Notebook on a nanobody against a DUF2958 domain-containing protein

The target was a DUF2958 domain-containing protein from unclassified Nocardioides; the sequence used may be one domain of it.
Target sequence: MNADDLRGHDFYPSEDVLDTIPRLYATEDTSLWEKTVHLHYFVGACDWYIAELGEDRRIAFGYVNMGDPQNAEWGYIDLVELRQIVVDTRHGFSVVVERDLHWTPTVFGDVNDRRVR
The binder was a nanobody of 118 residues, a single antibody domain that binds mainly through three variable loops, CDR1 to CDR3.
Starting binder sequence: QVQLVESGGGLVQAGGSLRLSCAASGSVDSIILYGWYRQAPGKERELVAAILKRSGYTYYADSVKGRFTISRDNAKNTVYLQMNSLKPEDTAVYYCAADTSDDLEVYWGQGTQVTVSS

Structure prediction before any mutation:
């Protein structure tokens, strides 16, 4: 069973939502704290906050926390690879990266994530 | 450190229902999933159901699917197991479990006995 079978929701939002996300480099004149986060993905203690998305809908620019806040940073994210991640738990079942279905566009400085603050 | 306290076990006739509760305390913000396990005499402890804390997505053992429902209330730091259509083979000690993001160990409750009579 692949990651999409396990997820229970669409990894990508609708085309209408995707079309609202700035293209790569489109927000280069906006400070990191003032960038708008359009999508949020998570699994376990890991978080990916998406601010820009390439036209091919594969490469994104955003803030990544892999469970260690001291190593969280802005960078490029391969969403196709993120979509395919399957993590085997110690309990005999697997988890996948989930899209935050309750996310609304939010300025990064206003993101309510203890690890960001 | 997370502490887990189960309640709701007891004796019930086959076909009956029970609801188990597990209250979490301590470093509860670090919890990433809850599980219910069970152990019958002479058998190994087995996963019954699990729920992801953030998304609420659930997993069930095939033997309980359709009969048991796991749920959680994050405001109360409590996980539940609703057990319907109980069978004698469901007889076991039921344990609440939690994984956290910041260590390599599963936290366990003390267990609560469920006994299903014929």
């Amino acid at each position: 069973m692949n990651a999409d079978d396990l997820r229970g929701h669409d990894f990508y939002p609708s085309e209408d939502v995707l079309d609202t996300i700035p293209r790569l480099y489109a927000t280069e004149d906006t400070s990191l704290w003032e960038k708008t986060v359009h999508l949020h993905y998570f699994v376990g203690a890991c978080d990916w906050y998406i601010a820009e998305l390439g036209e091919d809908r594969r490469i994104a620019f955003g803030y990544v926390n892999m469970g260690d806040p001291q190593n969280a940073e802005w960078g490029y994210i391969d969403l196709v690879e993120l979509r395919q991640i399957v993590v085997d738990t110690r309990h005999g079942f697997s988890v996948v990266v989930e899209r935050d279905l309750h996310w609304t566009p939010t300025v990064f400085g206003d993101v309510n994530d203890r690890r960001v603050r | 450190q997370v502490q887990l306290v189960e309640s709701g076990g007891g004796l019930v006739q086959a076909g009956g229902s029970l609801r188990l509760s597990c209250a979490a305390s301590g470093s509860v913000d670090s919890i990433i999933l809850y599980g219910w396990y069970r152990q019958a005499p002479g058998k190994e402890r087995e996963l019954v159901a699990a729920i992801l804390k953030r998304s609420g997505y659930t997993y069930y053992a095939d033997s309980v699917k359709g009969r048991f429902t796991i749920s959680r209330d994050n405001a109360k730091n409590t996980v539940y197991l609703q057990m319907n259509s109980l069978k004698p083979e469901d007889t076991a000690v039921y344990y609440c479990a939690a994984d956290t993001s910041d260590d390599l160990e599963v936290y366990w409750g003390q267990g609560t006995q469920v006994t299903v009579s014929s």

Residues were numbered sequentially along each chain as shown, not by an antibody scheme. Structures and binding changes alike were computed with a prediction model; nothing was measured in the lab.

The site on the target was a mixed surface. Strand residues Phe42, Phe93 and Val95 offered greasy and aromatic contacts, with Asp47 adding a negative charge. The nearby loops carried Gly44, Arg90, His91 and Glu98, and a helix brought Arg114 and Arg115 close. In the starting model, binder CDR1 placed Asp29 in a salt bridge with target Arg114, Ile32 against Gly44 and Leu33 against His91. In CDR2, Ala50 and Tyr59 sat against Phe93, Leu52 lay on Val95, Arg54 paired with Asp47, and Ser55 hydrogen-bonded to Glu98. In CDR3, Asp99 formed a salt bridge with Arg90, while Val106 covered Arg90 and His91. Two framework residues, Tyr37 and Leu47, also met His91.

The first mutant was Leu104→Gly + Val106→Leu, both in CDR3. Leu104 had met the target through its backbone, which hydrogen-bonded to Arg90, and the Val106 side chain had rested on Arg90 and His91. This mutant was expected to be a stronger binder than the starting design, and both mutations were carried forward. Gly104 kept the backbone hydrogen bond and Leu106 touched the same two target residues. Leucine is larger than valine and may have covered them more fully, but the pair was tested together, so neither mutation could be credited alone.

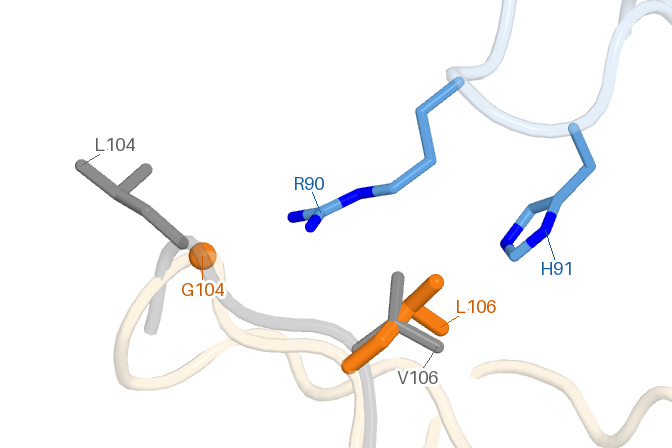
Close-up of Val106→Leu and Leu104→Gly beside target residues Arg90 and His91, with the old side chains in gray, the new ones in orange and the target's residues in blue. Throughout, dashed lines are the polar contacts of just the one model drawn; only those that persist from model to model count as bonds in the text.

Arg54→Lys changed a CDR2 residue with many roles. In the working design, Arg54 lay against Phe42, used its side chain to hydrogen-bond to the backbone of Gly44, and formed a salt bridge with Asp47, though it also sat near the like-charged Arg115. The mutant was expected to be a much weaker binder, so Arg54 stayed. Lys54 still reached Phe42 and Asp47 but lost the bond to Gly44; elsewhere, binder Ser101 came into contact with Ala45. Lysine keeps the positive charge but has fewer hydrogen-bonding groups than arginine, which probably explains part of the loss.

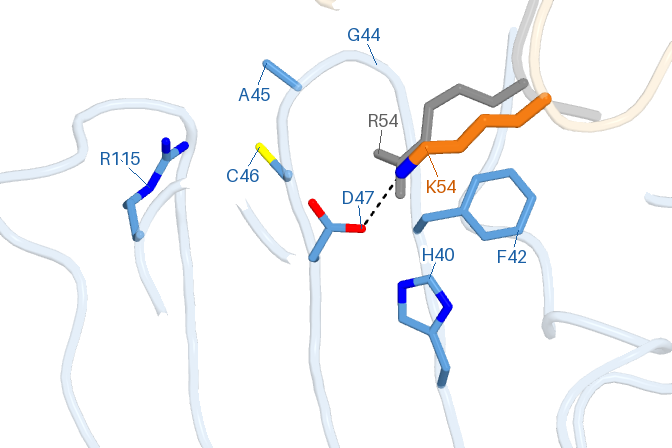
Close-up of Arg54→Lys among target residues Phe42, Gly44, Asp47 and Arg115.

Asp99→Ser altered CDR3 where it faced Arg90. Asp99 had formed a salt bridge with that arginine and a hydrogen bond with His91. A much weaker binder was expected from this mutant, and Asp99 was kept. The model could not settle on a reliable placement for Ser99, so its new contacts could not be read. The likely reason for the drop was the loss of a negative charge opposite a positive one.

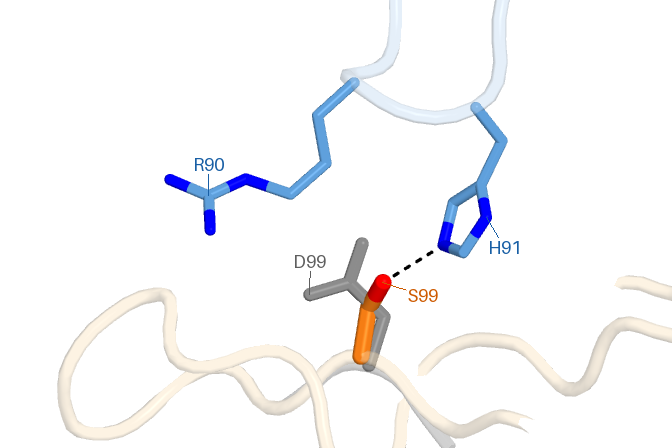
Close-up of Asp99→Ser beside target residues Arg90 and His91.

Asp29→Gly + Leu33→Ser changed CDR1 at two points. In the working design, Asp29 rested against Arg114 and Leu33 covered His91. The double mutant was expected to be a weaker binder and was set aside. Gly29 held no steady contact, while Ser33 hydrogen-bonded to His91. Ala50 now also touched His91 and Tyr57 touched Phe93, but Asp99 lost its hydrogen bond to His91. Removing both an acid near an arginine and a greasy side chain near His91 may have cost more than the new contacts returned; the shares could not be separated.

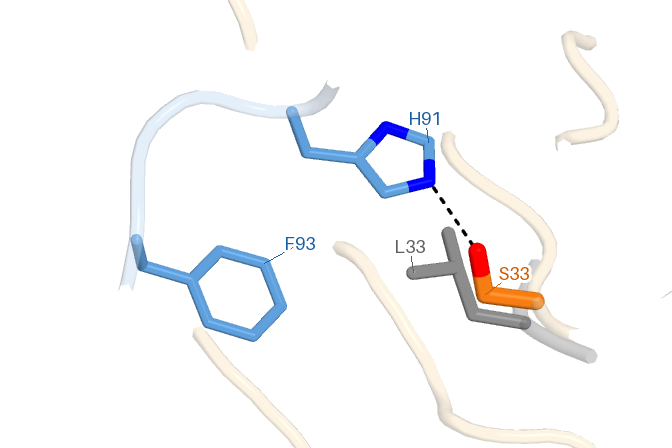
Close-up of Leu33→Ser beside target residues His91 and Phe93.

Leu33→Ile + Thr100→Val returned to position 33 and added a CDR3 change. Leu33 touched His91, whereas Thr100 had no steady contact with the target. The expectation was a stronger binder, and both mutations entered the working design. Ile33 touched Phe93 as well as His91, Val100 remained without a steady contact, and Arg54 was no longer crowded against Arg115. The wider greasy contact of Ile33 was a plausible source of the gain, but an indirect effect of Val100 could not be excluded.

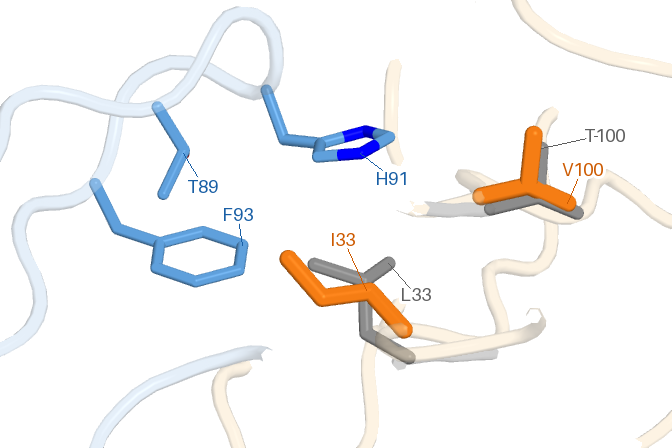
Close-up of Leu33→Ile and Thr100→Val near target residues Thr89, His91 and Phe93.

Tyr59→Pro + Gly104→Pro placed a proline in each of CDR2 and CDR3. Tyr59 had lain against Phe93, and Gly104 had kept its backbone hydrogen bond to Arg90. Compared with the working design, this mutant was expected to be a weaker binder, and neither proline was kept. Pro59 still touched Phe93 and Pro104 still bonded to Arg90 through its backbone. Asp103 gained a backbone bond to Arg90, while Arg54 moved back near Arg115. Proline lacks tyrosine's aromatic ring and is rigid, either of which could have hurt, but the two sites were not tested apart.

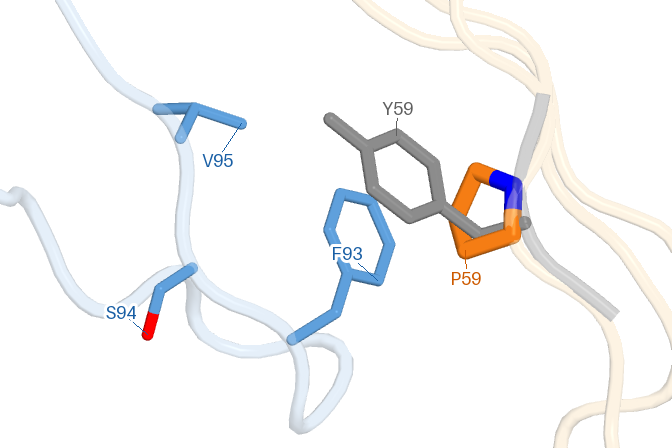
Close-up of Tyr59→Pro near target residues Phe93, Ser94 and Val95.

Tyr57→Asp + Asp102→Glu paired a CDR2 change with one in CDR3. Tyr57 had hydrogen-bonded to His9 and rested on His9 and Glu98, while Asp102 had no steady contact. The mutant was expected to bind about as well as the working design, which was left unchanged. Asp57 lost the tyrosine's contacts and sat near Glu98, a like charge, and Glu102 still touched nothing steadily. The contacts did not explain why this exchange came without an evident penalty.

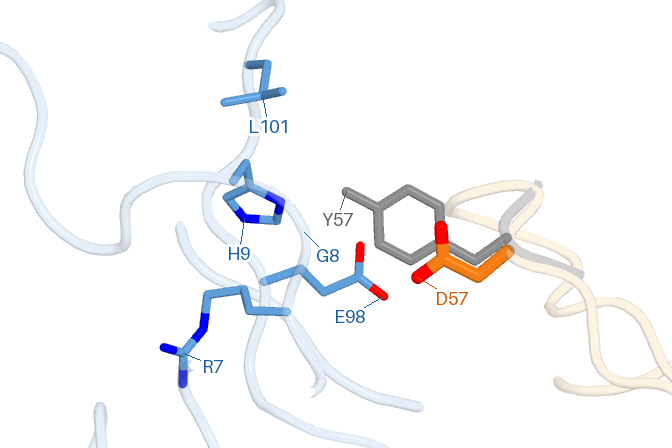
Close-up of Tyr57→Asp near target residues His9 and Glu98.

Glu105→Ala tested a CDR3 residue that made only marginal contact with Arg90. Essentially unchanged binding was expected, and Glu105 was retained. Ala105 kept the same slight contact, while Arg54 again came close to Arg115. Since the glutamate had formed no salt bridge in the model, there was probably little for alanine to lose.

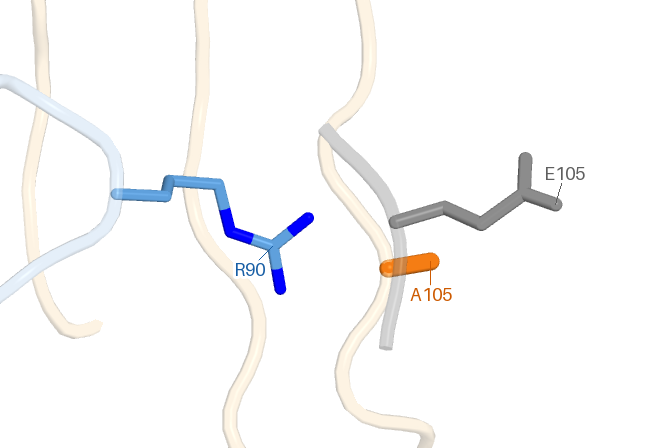
Close-up of Glu105→Ala beside target residue Arg90.

Ile32→Thr + Leu106→Phe combined changes in CDR1 and CDR3. Ile32 had rested on Gly44, and Leu106 on Arg90 and His91. This mutant, too, was compared with the working design, and it was expected to be a weaker binder; neither mutation was adopted. Both new residues touched the same target residues as before, but Asp99 lost some of its contact with His91. The bulk of phenylalanine may have disturbed its neighbor, though the more polar Thr32 could also have contributed.

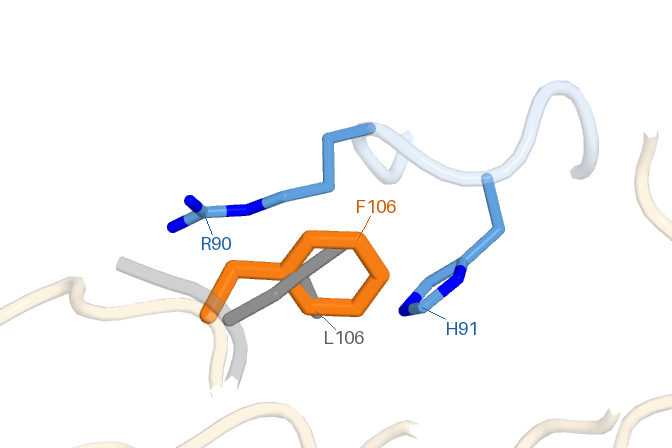
Close-up of Leu106→Phe beside target residues Arg90 and His91.

Tyr59→Phe + Leu106→Phe tested the same phenylalanine with a different partner. Tyr59 sat against Phe93, and Leu106 covered Arg90 and His91. The result was again a mutant expected to be a weaker binder, and the working design stood. Phe59 remained on Phe93 and Phe106 on its two partners; Asp99 once more lost contact with His91, and Arg54 drew near Arg115. Phe59 kept the ring but gave up tyrosine's hydroxyl. The repeated result made Phe106 a suspect, without isolating it.

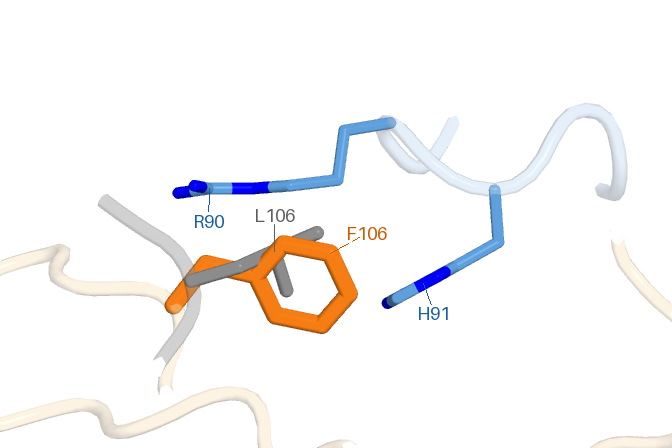
Close-up of Leu106→Phe, from the mutant also carrying Tyr59→Phe, beside target residues Arg90 and His91.

Tyr59→Arg + Gly104→Val changed the Phe93 contact in CDR2 and the backbone-bonding position in CDR3. Tyr59 had lain on Phe93, and Gly104 had bonded to Arg90 through its backbone. A much weaker binder was expected, so both original residues stayed. Arg59 still touched Phe93, and Val104 kept the backbone bond. The contacts therefore did not account for the large drop; replacing an aromatic ring with a charged chain beside Phe93 was one possible cause, and the bulkier Val104 another.

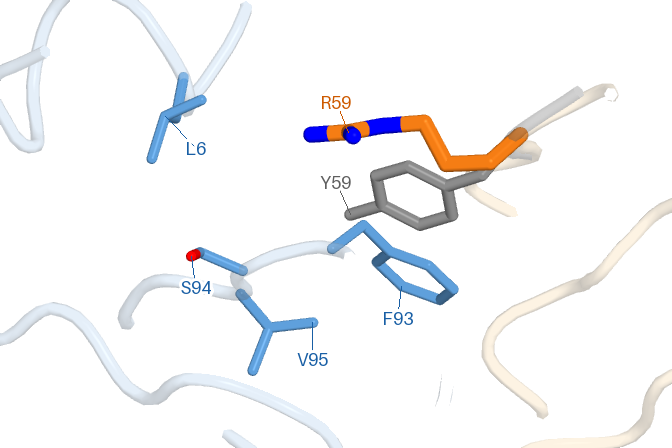
Close-up of Tyr59→Arg near target residues Leu6, Phe93, Ser94 and Val95.

Ser101→Ile + Leu106→Ile altered two CDR3 positions. Ser101 had only grazed Ala45, while Leu106 covered Arg90 and His91. This mutant was expected to be a much weaker binder than the working design and was not kept. Ile101 made fuller contact with Ala45, and Ile106 held the same two partners. The contact list did not explain the loss; it did show that an added greasy contact need not bring a predicted gain.

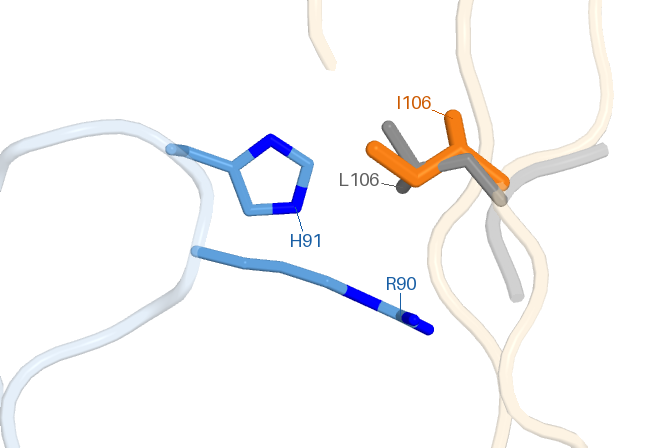
Close-up of Leu106→Ile beside target residues Arg90 and His91.

Tyr57→Lys revisited CDR2 with a single mutation. Tyr57 had hydrogen-bonded to His9 and rested on His9 and Glu98. The mutant was expected to be a stronger binder, and Lys57 joined the working design. It exchanged the tyrosine's contacts for side-chain hydrogen bonds to the backbone of Leu6 and Arg7. Asp29 also regained its salt bridge with Arg114, Tyr37 rested on His91, and Arg54 sat near Arg115. With no partner mutation, the predicted gain belonged to this change. Lysine's long, polar side chain probably suited the exposed backbone there.

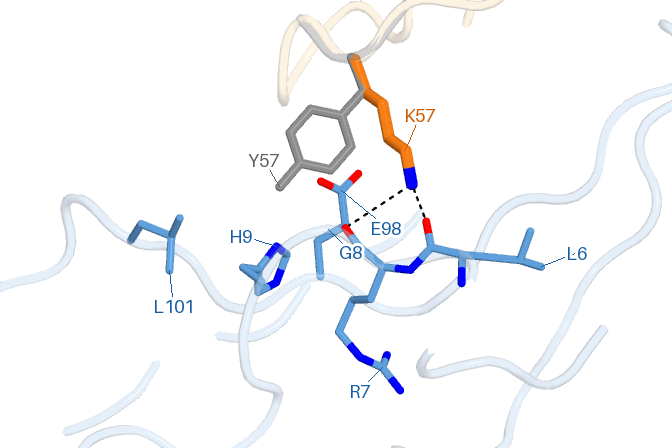
Close-up of Tyr57→Lys near target residues Leu6, Arg7, His9 and Glu98.

Ser55→Asn + Ser101→Leu changed CDR2 and CDR3 together. Ser55 had touched Phe42 and hydrogen-bonded to Glu98; Ser101 had only skimmed Ala45. Against the working design, the pair was expected to be a much weaker binder, and both serines stayed. Asn55 kept Phe42 but lost the bond to Glu98, although Lys57 now formed a salt bridge with that glutamate. Leu101 settled more fully on Ala45. The lost Ser55 bond may have mattered, but the bulky Leu101 was an equally open explanation.

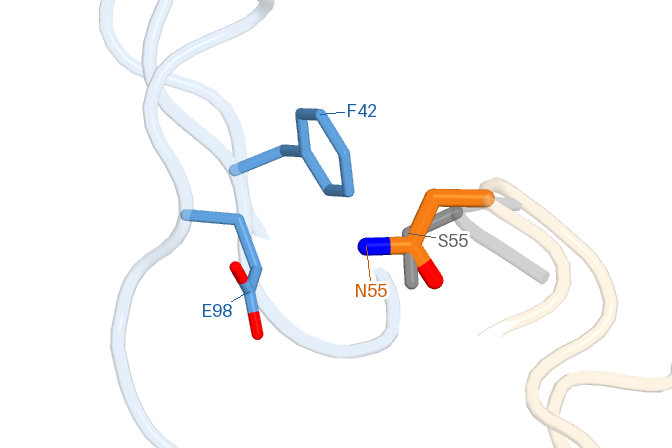
Close-up of Ser55→Asn beside target residues Phe42 and Glu98.

Arg54→Asn tested the CDR2 arginine again. Arg54 still touched Phe42, hydrogen-bonded to the backbone of Gly44 and paired with Asp47, with Arg115 close by. The mutant was expected to be a weaker binder, and Arg54 remained. Asn54 kept only the contact with Phe42. Asparagine is shorter and uncharged, so losing the links to Gly44 and Asp47 was a likely cause. The contacts did not explain why the predicted drop was smaller than with lysine, which had kept the salt bridge.

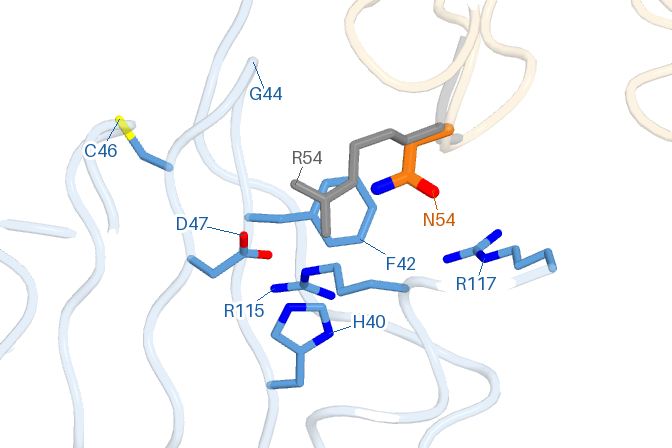
Close-up of Arg54→Asn among target residues Phe42, Gly44, Asp47 and Arg115.

Ser55→Met + Leu106→Ile joined a larger CDR2 residue to a reshaped CDR3 side chain. Ser55 had touched Phe42 and hydrogen-bonded to Glu98, while Leu106 covered Arg90 and His91. A weaker binder was expected, and neither mutation was carried forward. Met55 touched both Phe42 and Glu98 but could not replace the serine's hydrogen bond. Ile106 kept its partners, Ile32 reached Ala45, and Lys57 paired with Glu98. Losing the Ser55 bond may have outweighed these additions, though Ile106 could also have contributed.

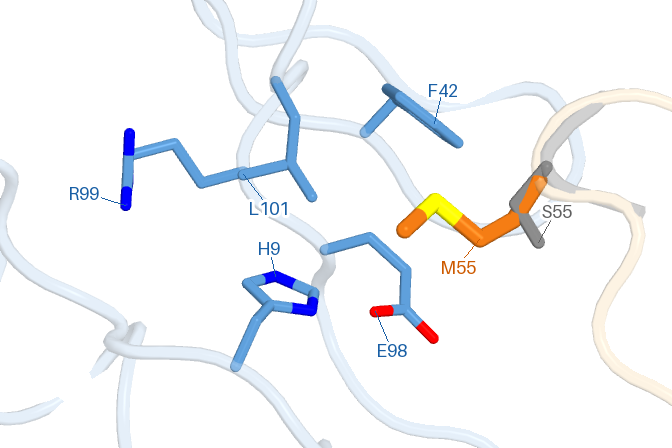
Close-up of Ser55→Met near target residues His9, Phe42 and Glu98.

Ser55→Tyr + Leu106→Gln changed the same two positions. Ser55 again began with Phe42 and its hydrogen bond to Glu98, and Leu106 with Arg90 and His91. The mutant was expected to be a much weaker binder, leaving the working design as it was. Tyr55 hydrogen-bonded to His9 and touched His9, Phe42 and Glu98, but the bond to Glu98 was gone. Gln106 touched Arg90 and lost His91. The polar glutamine probably suited that spot less well than leucine, while the bulk of Tyr55 remained a second possible cause.

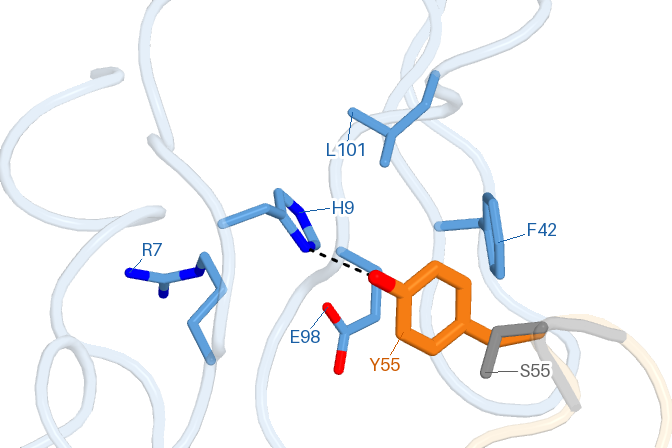
Close-up of Ser55→Tyr near target residues His9, Phe42 and Glu98.

The best design was therefore the working design carrying Leu33→Ile, Tyr57→Lys, Thr100→Val, Leu104→Gly and Val106→Leu. It was expected to be a much stronger binder than the starting nanobody.
Final binder sequence: QVQLVESGGGLVQAGGSLRLSCAASGSVDSIIIYGWYRQAPGKERELVAAILKRSGKTYYADSVKGRFTISRDNAKNTVYLQMNSLKPEDTAVYYCAADVSDDGELYWGQGTQVTVSS

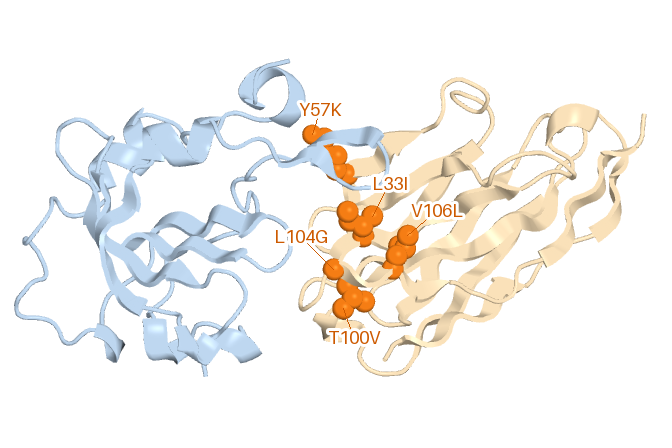
The whole final complex, with the target in pale blue, the binder in pale orange and the side chains that differ from the start shown as orange spheres.

For this target, the predictions favored a binder that matched charges at the edges and kept compact greasy or aromatic side chains over His91 and Phe93. Asp99 was the clearest acidic position, facing Arg90; losing its charge was costly. Asp29 appeared to play a similar part at Arg114, but it was tested only alongside another mutation. Arg54 was best left as arginine, since neither lysine nor asparagine kept all its links to Phe42, Gly44 and Asp47.

Position 57 favored lysine, which could reach the backbone of Leu6 and Arg7. Position 55 favored a small serine bonded to Glu98: asparagine, methionine and tyrosine all lost that bond, and all came in weaker mutants, though always with a partner change. Isoleucine at 33 and leucine at 106 were the favored greasy residues, again with shared credit. At 106, phenylalanine, isoleucine and glutamine appeared only in weaker pairs. Tyrosine was the safest choice at 59, and glycine at 104, where the useful bond came from the backbone.

The predictions advised against large greasy residues at 101, with the same caution about paired changes. Positions such as 105, with little contact, seemed more tolerant. More broadly, extra contacts did not guarantee a better prediction: several weaker mutants gained some while losing a specific bond or changing the shape of a side chain.